# Side-chain choices in a minibinder for integration host factor subunit beta

How does a small helical protein cover a broad, oily surface that has charged groups along its edges? That is the problem posed by integration host factor subunit beta, part of a bacterial DNA-bending protein. Its hydrophobic side chains call for partners of complementary shape, while its charges need either water or polar company.

Target sequence: MIKSELVEIIANRNPHLFQRDVENIVGAVFEEISAALAEGNRVELRGFGAFSVKNRPARNGRNPRTGEAVSVDEKWVPFFKTGKELRDRLNGK

Starting binder, 85 residues: SIRKLIEWVRAYVRLLRMGGLSDEEFLEKLMRVVGDVPDPERMARYVMSLVTDIIILMGIYIEKSPEKGEEFADILYENMPRARQ

In silico complex, binder last:
Amino acid sequence: MIKSELVEIIANRNPHLFQRDVENIVGAVFEEISAALAEGNRVELRGFGAFSVKNRPARNGRNPRTGEAVSVDEKWVPFFKTGKELRDRLNGK
Amino acid sequence: SIRKLIEWVRAYVRLLRMGGLSDEEFLEKLMRVVGDVPDPERMARYVMSLVTDIIILMGIYIEKSPEKGEEFADILYENMPRARQ
């Protein structure tokens, strides 16, 4: 589970914190971002970039490998666009 | 206490949404939130570093791994309020 991977990385970087406490800290960050996205479809975080969500409408399709009919439900898809400062750090420049 | 650390983390994420502040102004505001501790600047900088690590990893997962980005979307949907139906 990706949240568990994030918690593990953060816990390894902060050995003075219990795993359970790191889980709660990471959860709080997720909750604040999710609440902001629910208020609007975008939240900007200074120095990092922006999280946004877009609606993917429900549709019917087919599995291109098997040809089986599938239903694709409506879903809100998250996006993160890095700000200039963070993008420079990630590219190692 | 851990409850206070979590409160400070939430406060910092909310501060990041504010525009027009310098890095010093962000630190000063977070130091006021941290309040009466032995070294409020050190504690505030720790909170900033901790949140920074978390947000960077979230962004990397969404941006560089479509499979992990989809799992991220599911977690965000679970936490989103349903006020807009």

All structures and outcomes here are computed predictions rather than measurements, and real binding may differ. Mutations are always in the binder, and each mutant is compared with the working design, the best so far.

1. Problem: What happens with leucine in place of Ile55, in helix 3, and methionine in place of Tyr77, in helix 4? Solution: The mutant scores about level with the starting design, which stays. Leu55 keeps the target's Leu45 and Phe48 but loses Phe51, while Met77 keeps target Trp76 but loses Lys75. The salt bridge from binder Asp74 to that lysine also goes. New contacts from binder Leu76 to target Ile33 and Ser34 may compensate.

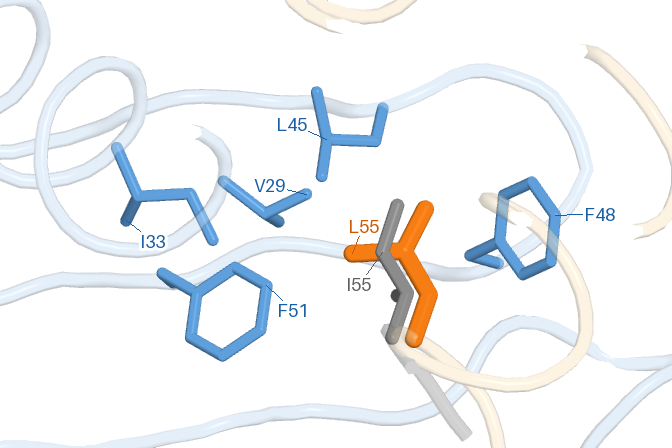
Leucine in place of Ile55, with the old side chain gray, the new one orange and target residues, including Leu45, Phe48 and Phe51, blue. Only one of the repeated predictions is pictured each time, with dashes for its possible hydrogen bonds; the text counts only contacts that most of the models share.

2. Problem: How does isoleucine in place of Phe72, in helix 4, fare? Solution: The calculation has no clear preference, so phenylalanine stays. Its ring lies against the target's Ile2 and Phe30, whereas the smaller isoleucine reaches only Ile2. Binder Leu76 and Met80 gain contacts around target Ser34, perhaps offsetting the loss.

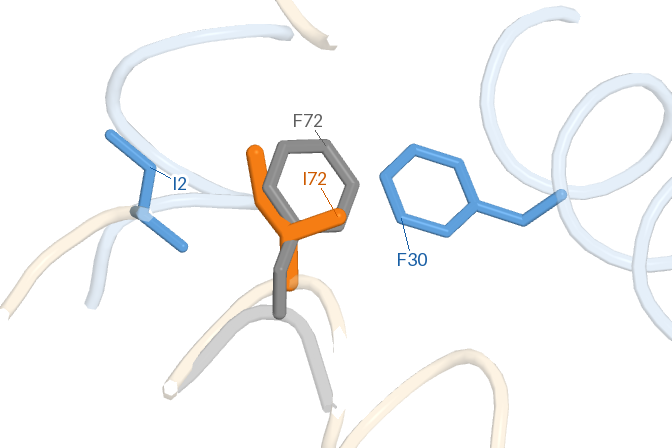
Isoleucine in place of Phe72, beside target Ile2 and Phe30.

3. Problem: Does threonine in place of Met80, in the loop after helix 4, matter? Solution: The result is essentially unchanged, and the mutation is set aside. Both side chains rest against the target's Ala38, suggesting that this contact does not need methionine's length.

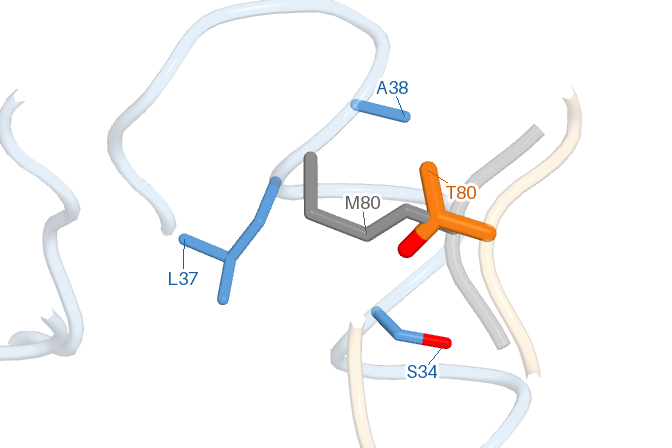
Threonine in place of Met80, near target Ser34, Leu37 and Ala38.

4. Problem: What about aspartate in place of Glu70, in helix 4? Solution: It ties with the working design, which keeps glutamate. Either acid only grazes the target's Lys75, so shortening the side chain while preserving its charge probably disturbs little.

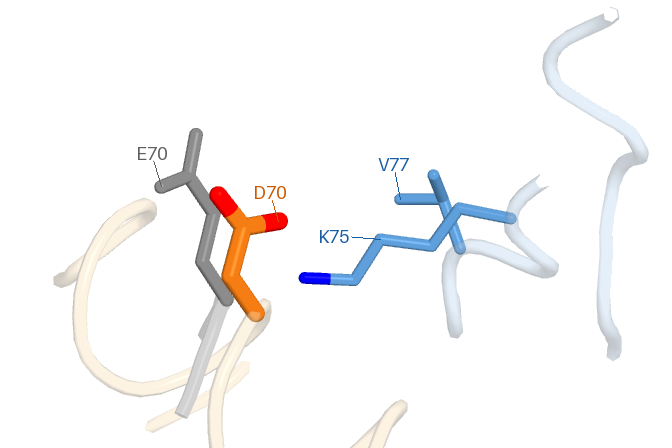
Aspartate in place of Glu70, with target Lys75 and Val77.

5. Problem: What is the effect of isoleucine in place of Leu76, in helix 4? Solution: Neither isomer is favored, and leucine remains. Both touch the target's Ser34, but moving the branch toward the backbone exchanges target Pro78 for Leu37. One nonpolar contact appears to stand in for another.

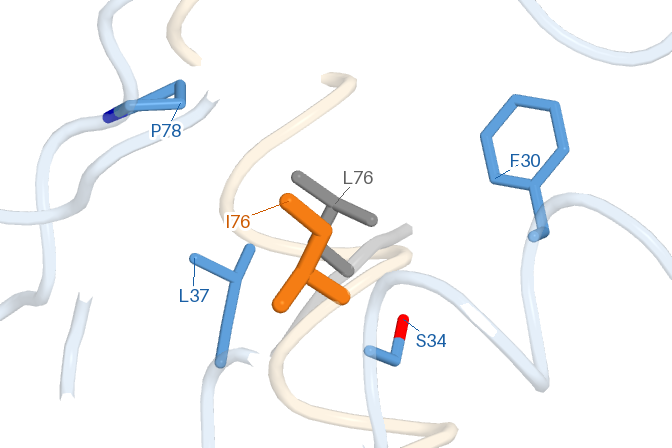
Isoleucine in place of Leu76, among target Ser34, Leu37 and Pro78.

6. Problem: What follows from glycine in place of Leu21, in a loop, and asparagine in place of Tyr46, in helix 3? Solution: The pair makes little difference and is not kept. Position 21 hydrogen-bonds to the target's Arg46 through its backbone, which glycine can do too. Binder Asn46, however, gives up tyrosine's hydrogen bonds to target Asn14 and His16 and finds no stable partner. The contacts do not explain why that loss is tolerated.

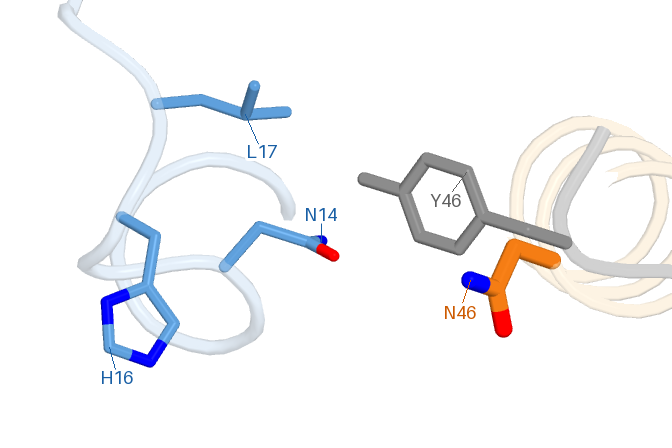
Asparagine in place of Tyr46, near target Asn14, His16 and Leu17.

7. Problem: How does methionine in place of Glu71, in helix 4, compare? Solution: It scores about the same, so glutamate stays. Methionine still lies along the target's Met1 and Ile2, but without a carboxylate it loses the hydrogen bond to that isoleucine's backbone. Elsewhere, binder Glu63 meets target Thr82, while binder Ile55 and Ile62 lose some contact with target phenylalanines.

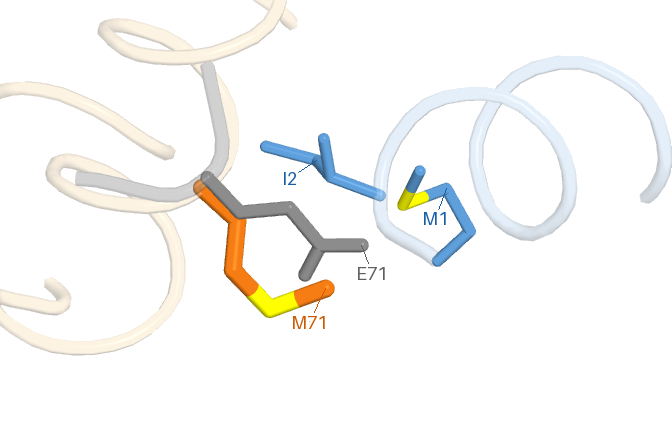
Methionine in place of Glu71, beside target Met1 and Ile2.

8. Problem: What does leucine in place of Tyr77 do? Solution: The calculation is indifferent, and tyrosine is retained. Like methionine earlier, leucine holds on to the target's Trp76 and lets go of Lys75. An aromatic ring seems optional at this helix 4 position.

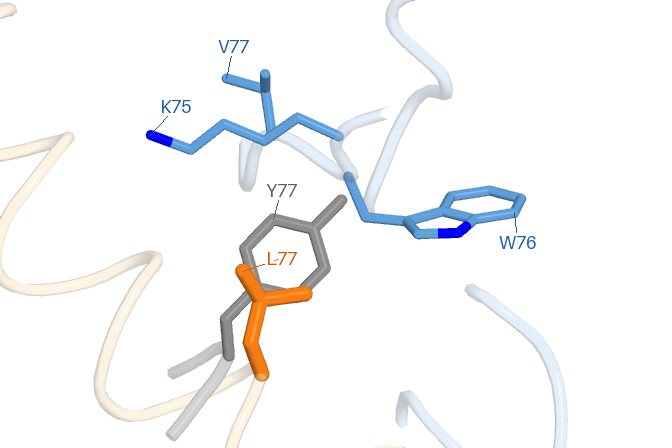
Leucine in place of Tyr77, alongside target Lys75, Trp76 and Val77.

9. Problem: What comes of valine in place of both Leu5, in helix 1, and Ile62, in helix 3? Solution: The mutant is on a par with the working design and is not adopted. Val5 only skims the target's Ile25, which leucine contacts. Val62 keeps target Pro78, Phe79 and Phe80 but loses Phe51, as does binder Ile55. The shorter side chains thin the interface without an evident predicted cost.

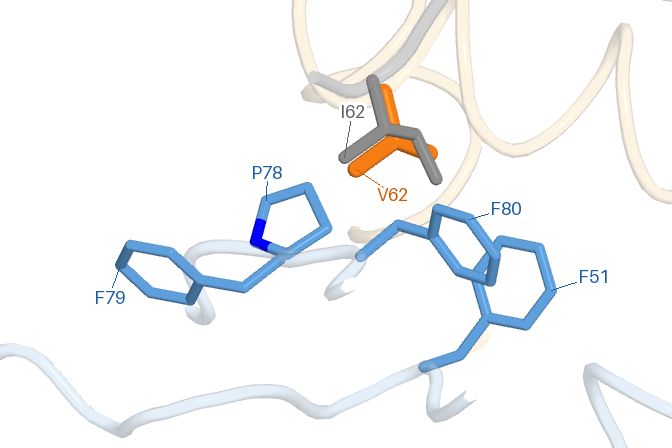
Valine in place of Ile62, with target Phe51, Pro78, Phe79 and Phe80.

10. Problem: What happens with alanine in place of Arg17, in helix 1, and leucine in place of Met58, in helix 3? Solution: This mutant scores above the working design and replaces it. Alanine gives up arginine's salt bridge to the target's Glu39 and most of its contact with Ala36 and Val43. Leu58 keeps target Phe51 but trades Phe30 and Ile33 for Ile2. Binder Leu16 gains target Val43 while losing Phe48 and a backbone hydrogen bond to Arg46, and binder Glu63 meets target Thr82. Removing the bulky arginine may let helix 1 settle differently, but neither mutation can be credited alone.

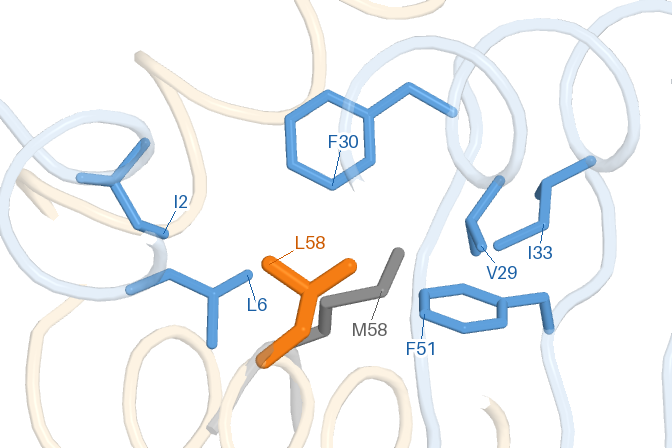
Leucine in place of Met58, among target Ile2, Phe30, Ile33 and Phe51.

11. Problem: How does the design respond to methionine in place of Leu5 and tyrosine in place of Asn79, in helix 4? Solution: Its standing hardly moves, and neither is kept. Where asparagine only brushes the surface, tyrosine hydrogen-bonds to the target's Lys3 and lies across Gly27, Phe30 and Glu31. Met5, meanwhile, nearly loses target Ile25. These effects may cancel, or both may be small.

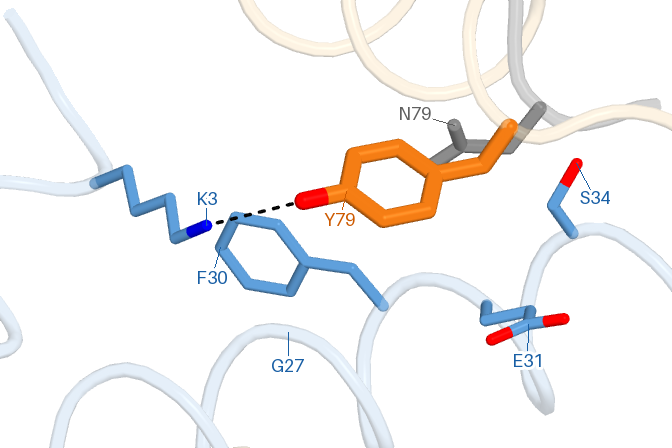
Tyrosine in place of Asn79, near target Lys3, Gly27, Phe30 and Glu31.

12. Problem: What about methionine in place of both Leu58, in helix 3, and Ala73, in helix 4? Solution: The calculation favors this mutant, which becomes the working design. Met58, the starting residue, again meets the target's Phe30 and Ile33 along with Phe51. Whereas Ala73 touches only target Pro78, Met73 also reaches Phe51, Phe79 and Phe80, and binder Ile62 gains that same Phe51. A flexible, sulfur-bearing chain suits aromatic neighbors and plausibly fills space that alanine leaves empty, though the two mutations are not tested separately.

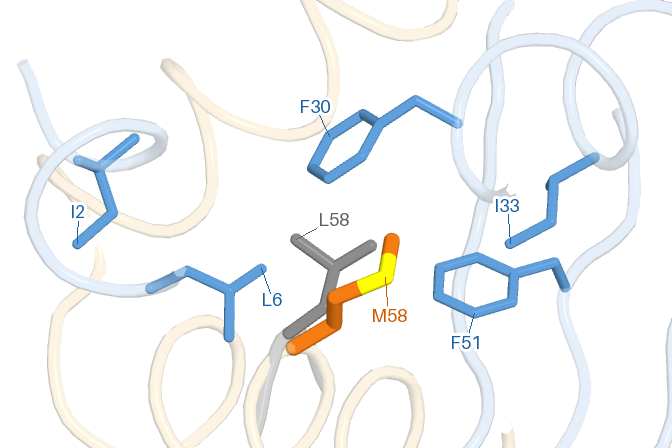
Methionine in place of Leu58, with target Phe30, Ile33 and Phe51.

13. Problem: Does phenylalanine in place of Val9, in helix 1, change anything? Solution: The two score alike, so valine stays. The ring contacts the target's Ile25 just as valine does, while binder Leu5 and Leu50 lose that residue and Leu50 picks up target Ile10. The added bulk seems mainly to redistribute contacts.

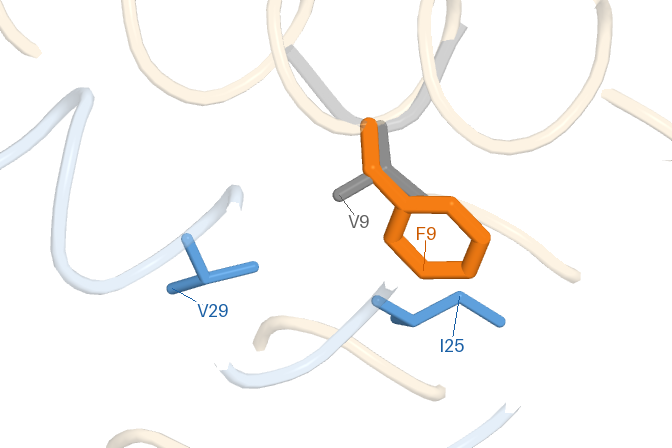
Phenylalanine in place of Val9, beside target Ile25 and Val29.

14. Problem: How does glutamate in place of Asp23, in helix 2, fare? Solution: It is neither favored nor disfavored, and aspartate remains. In this working design Asp23 makes only glancing contact with the target's Arg46, and the longer acid has no consistent partner. There is probably little here to lose.

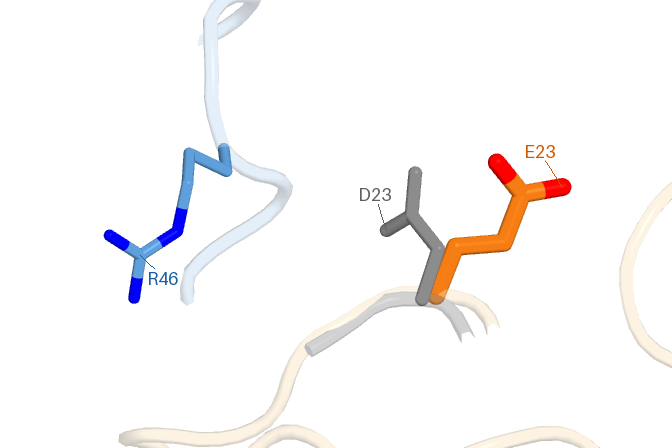
Glutamate in place of Asp23, shown with target Arg46.

15. Problem: What results from valine in place of Ile60, in helix 3, and tryptophan in place of Phe72? Solution: The mutant comes out roughly even and is not carried forward. Val60 preserves the contact with the target's Leu90. The larger ring of Trp72 adds target Leu6 to Ile2 and Phe30, yet this wider coverage brings the pair no predicted advantage.

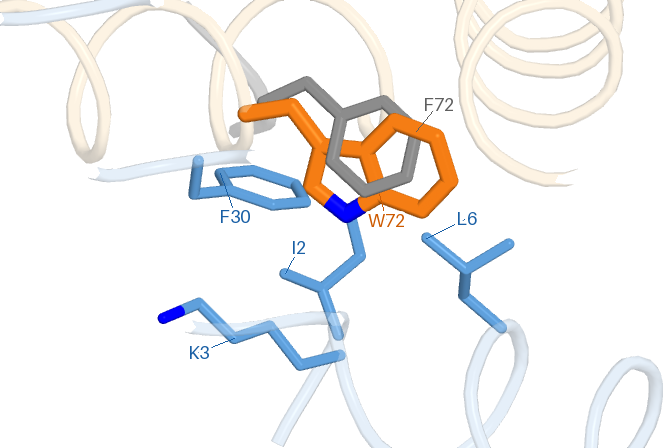
Tryptophan in place of Phe72, among target Ile2, Leu6 and Phe30.

16. Problem: What does isoleucine in place of Phe72 do in the current working design? Solution: It scores above phenylalanine and is kept. Ile72 retains both the target's Ile2 and Phe30, whereas the same mutation in mutant 2 loses Phe30. Binder Tyr61 also regains target Leu6. With methionine now next door at position 73, a compact side chain may fit more comfortably, although Ala17 also distinguishes the two backgrounds.

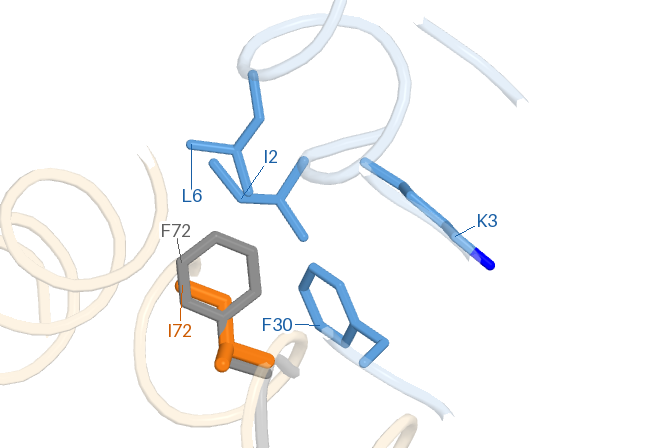
Isoleucine in place of Phe72, with target Ile2, Lys3, Leu6 and Phe30.

Mutant 16 is the best overall, scoring far above the start with a confidently predicted interface. It carries alanine in place of Arg17, isoleucine in place of Phe72 and methionine in place of Ala73.

Final sequence: SIRKLIEWVRAYVRLLAMGGLSDEEFLEKLMRVVGDVPDPERMARYVMSLVTDIIILMGIYIEKSPEKGEEIMDILYENMPRARQ

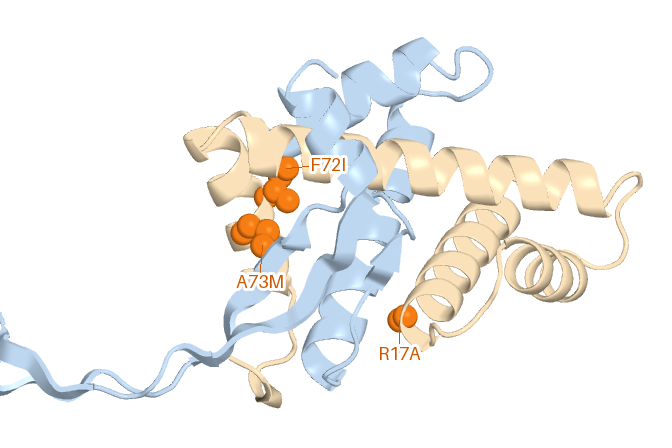
The final complex, with the target pale blue, the binder pale orange and side chains that differ from the start as orange spheres.

What does this target want from a binder? The predictions favor a hydrophobic center built from helices 3 and 4. Aliphatic side chains at binder positions 54 to 57 cover target residues including Leu6, Ile10, Val29, Leu45 and Phe48. Binder Met58, Ile62, Met73 and Leu76 surround target Phe51. The favored combination has long, flexible methionines at 58 and 73, a compact isoleucine at 72 and a small residue at 17, though only the change at 72 is tested alone.

Around that center, the favored design sets nonpolar Leu5, Val9 and Val13 against the target helix bearing Ile25 and Val29. It also matches charges, pairing binder Arg10 and Arg14 with target Glu32, and binder Lys68 with target Glu5, although no mutant tests these salt bridges.

No mutant is plainly disfavored, so what to avoid is mostly unproductive change. Larger rings at binder positions 9, 72 and 79 bring no predicted gain in the combinations tried, nor does exchanging one acid for another at 23 or 70. The predictions favor hydrophobic side chains that fit together over sheer bulk, and a mutation that is neutral in one background can be worth revisiting once its neighbors change.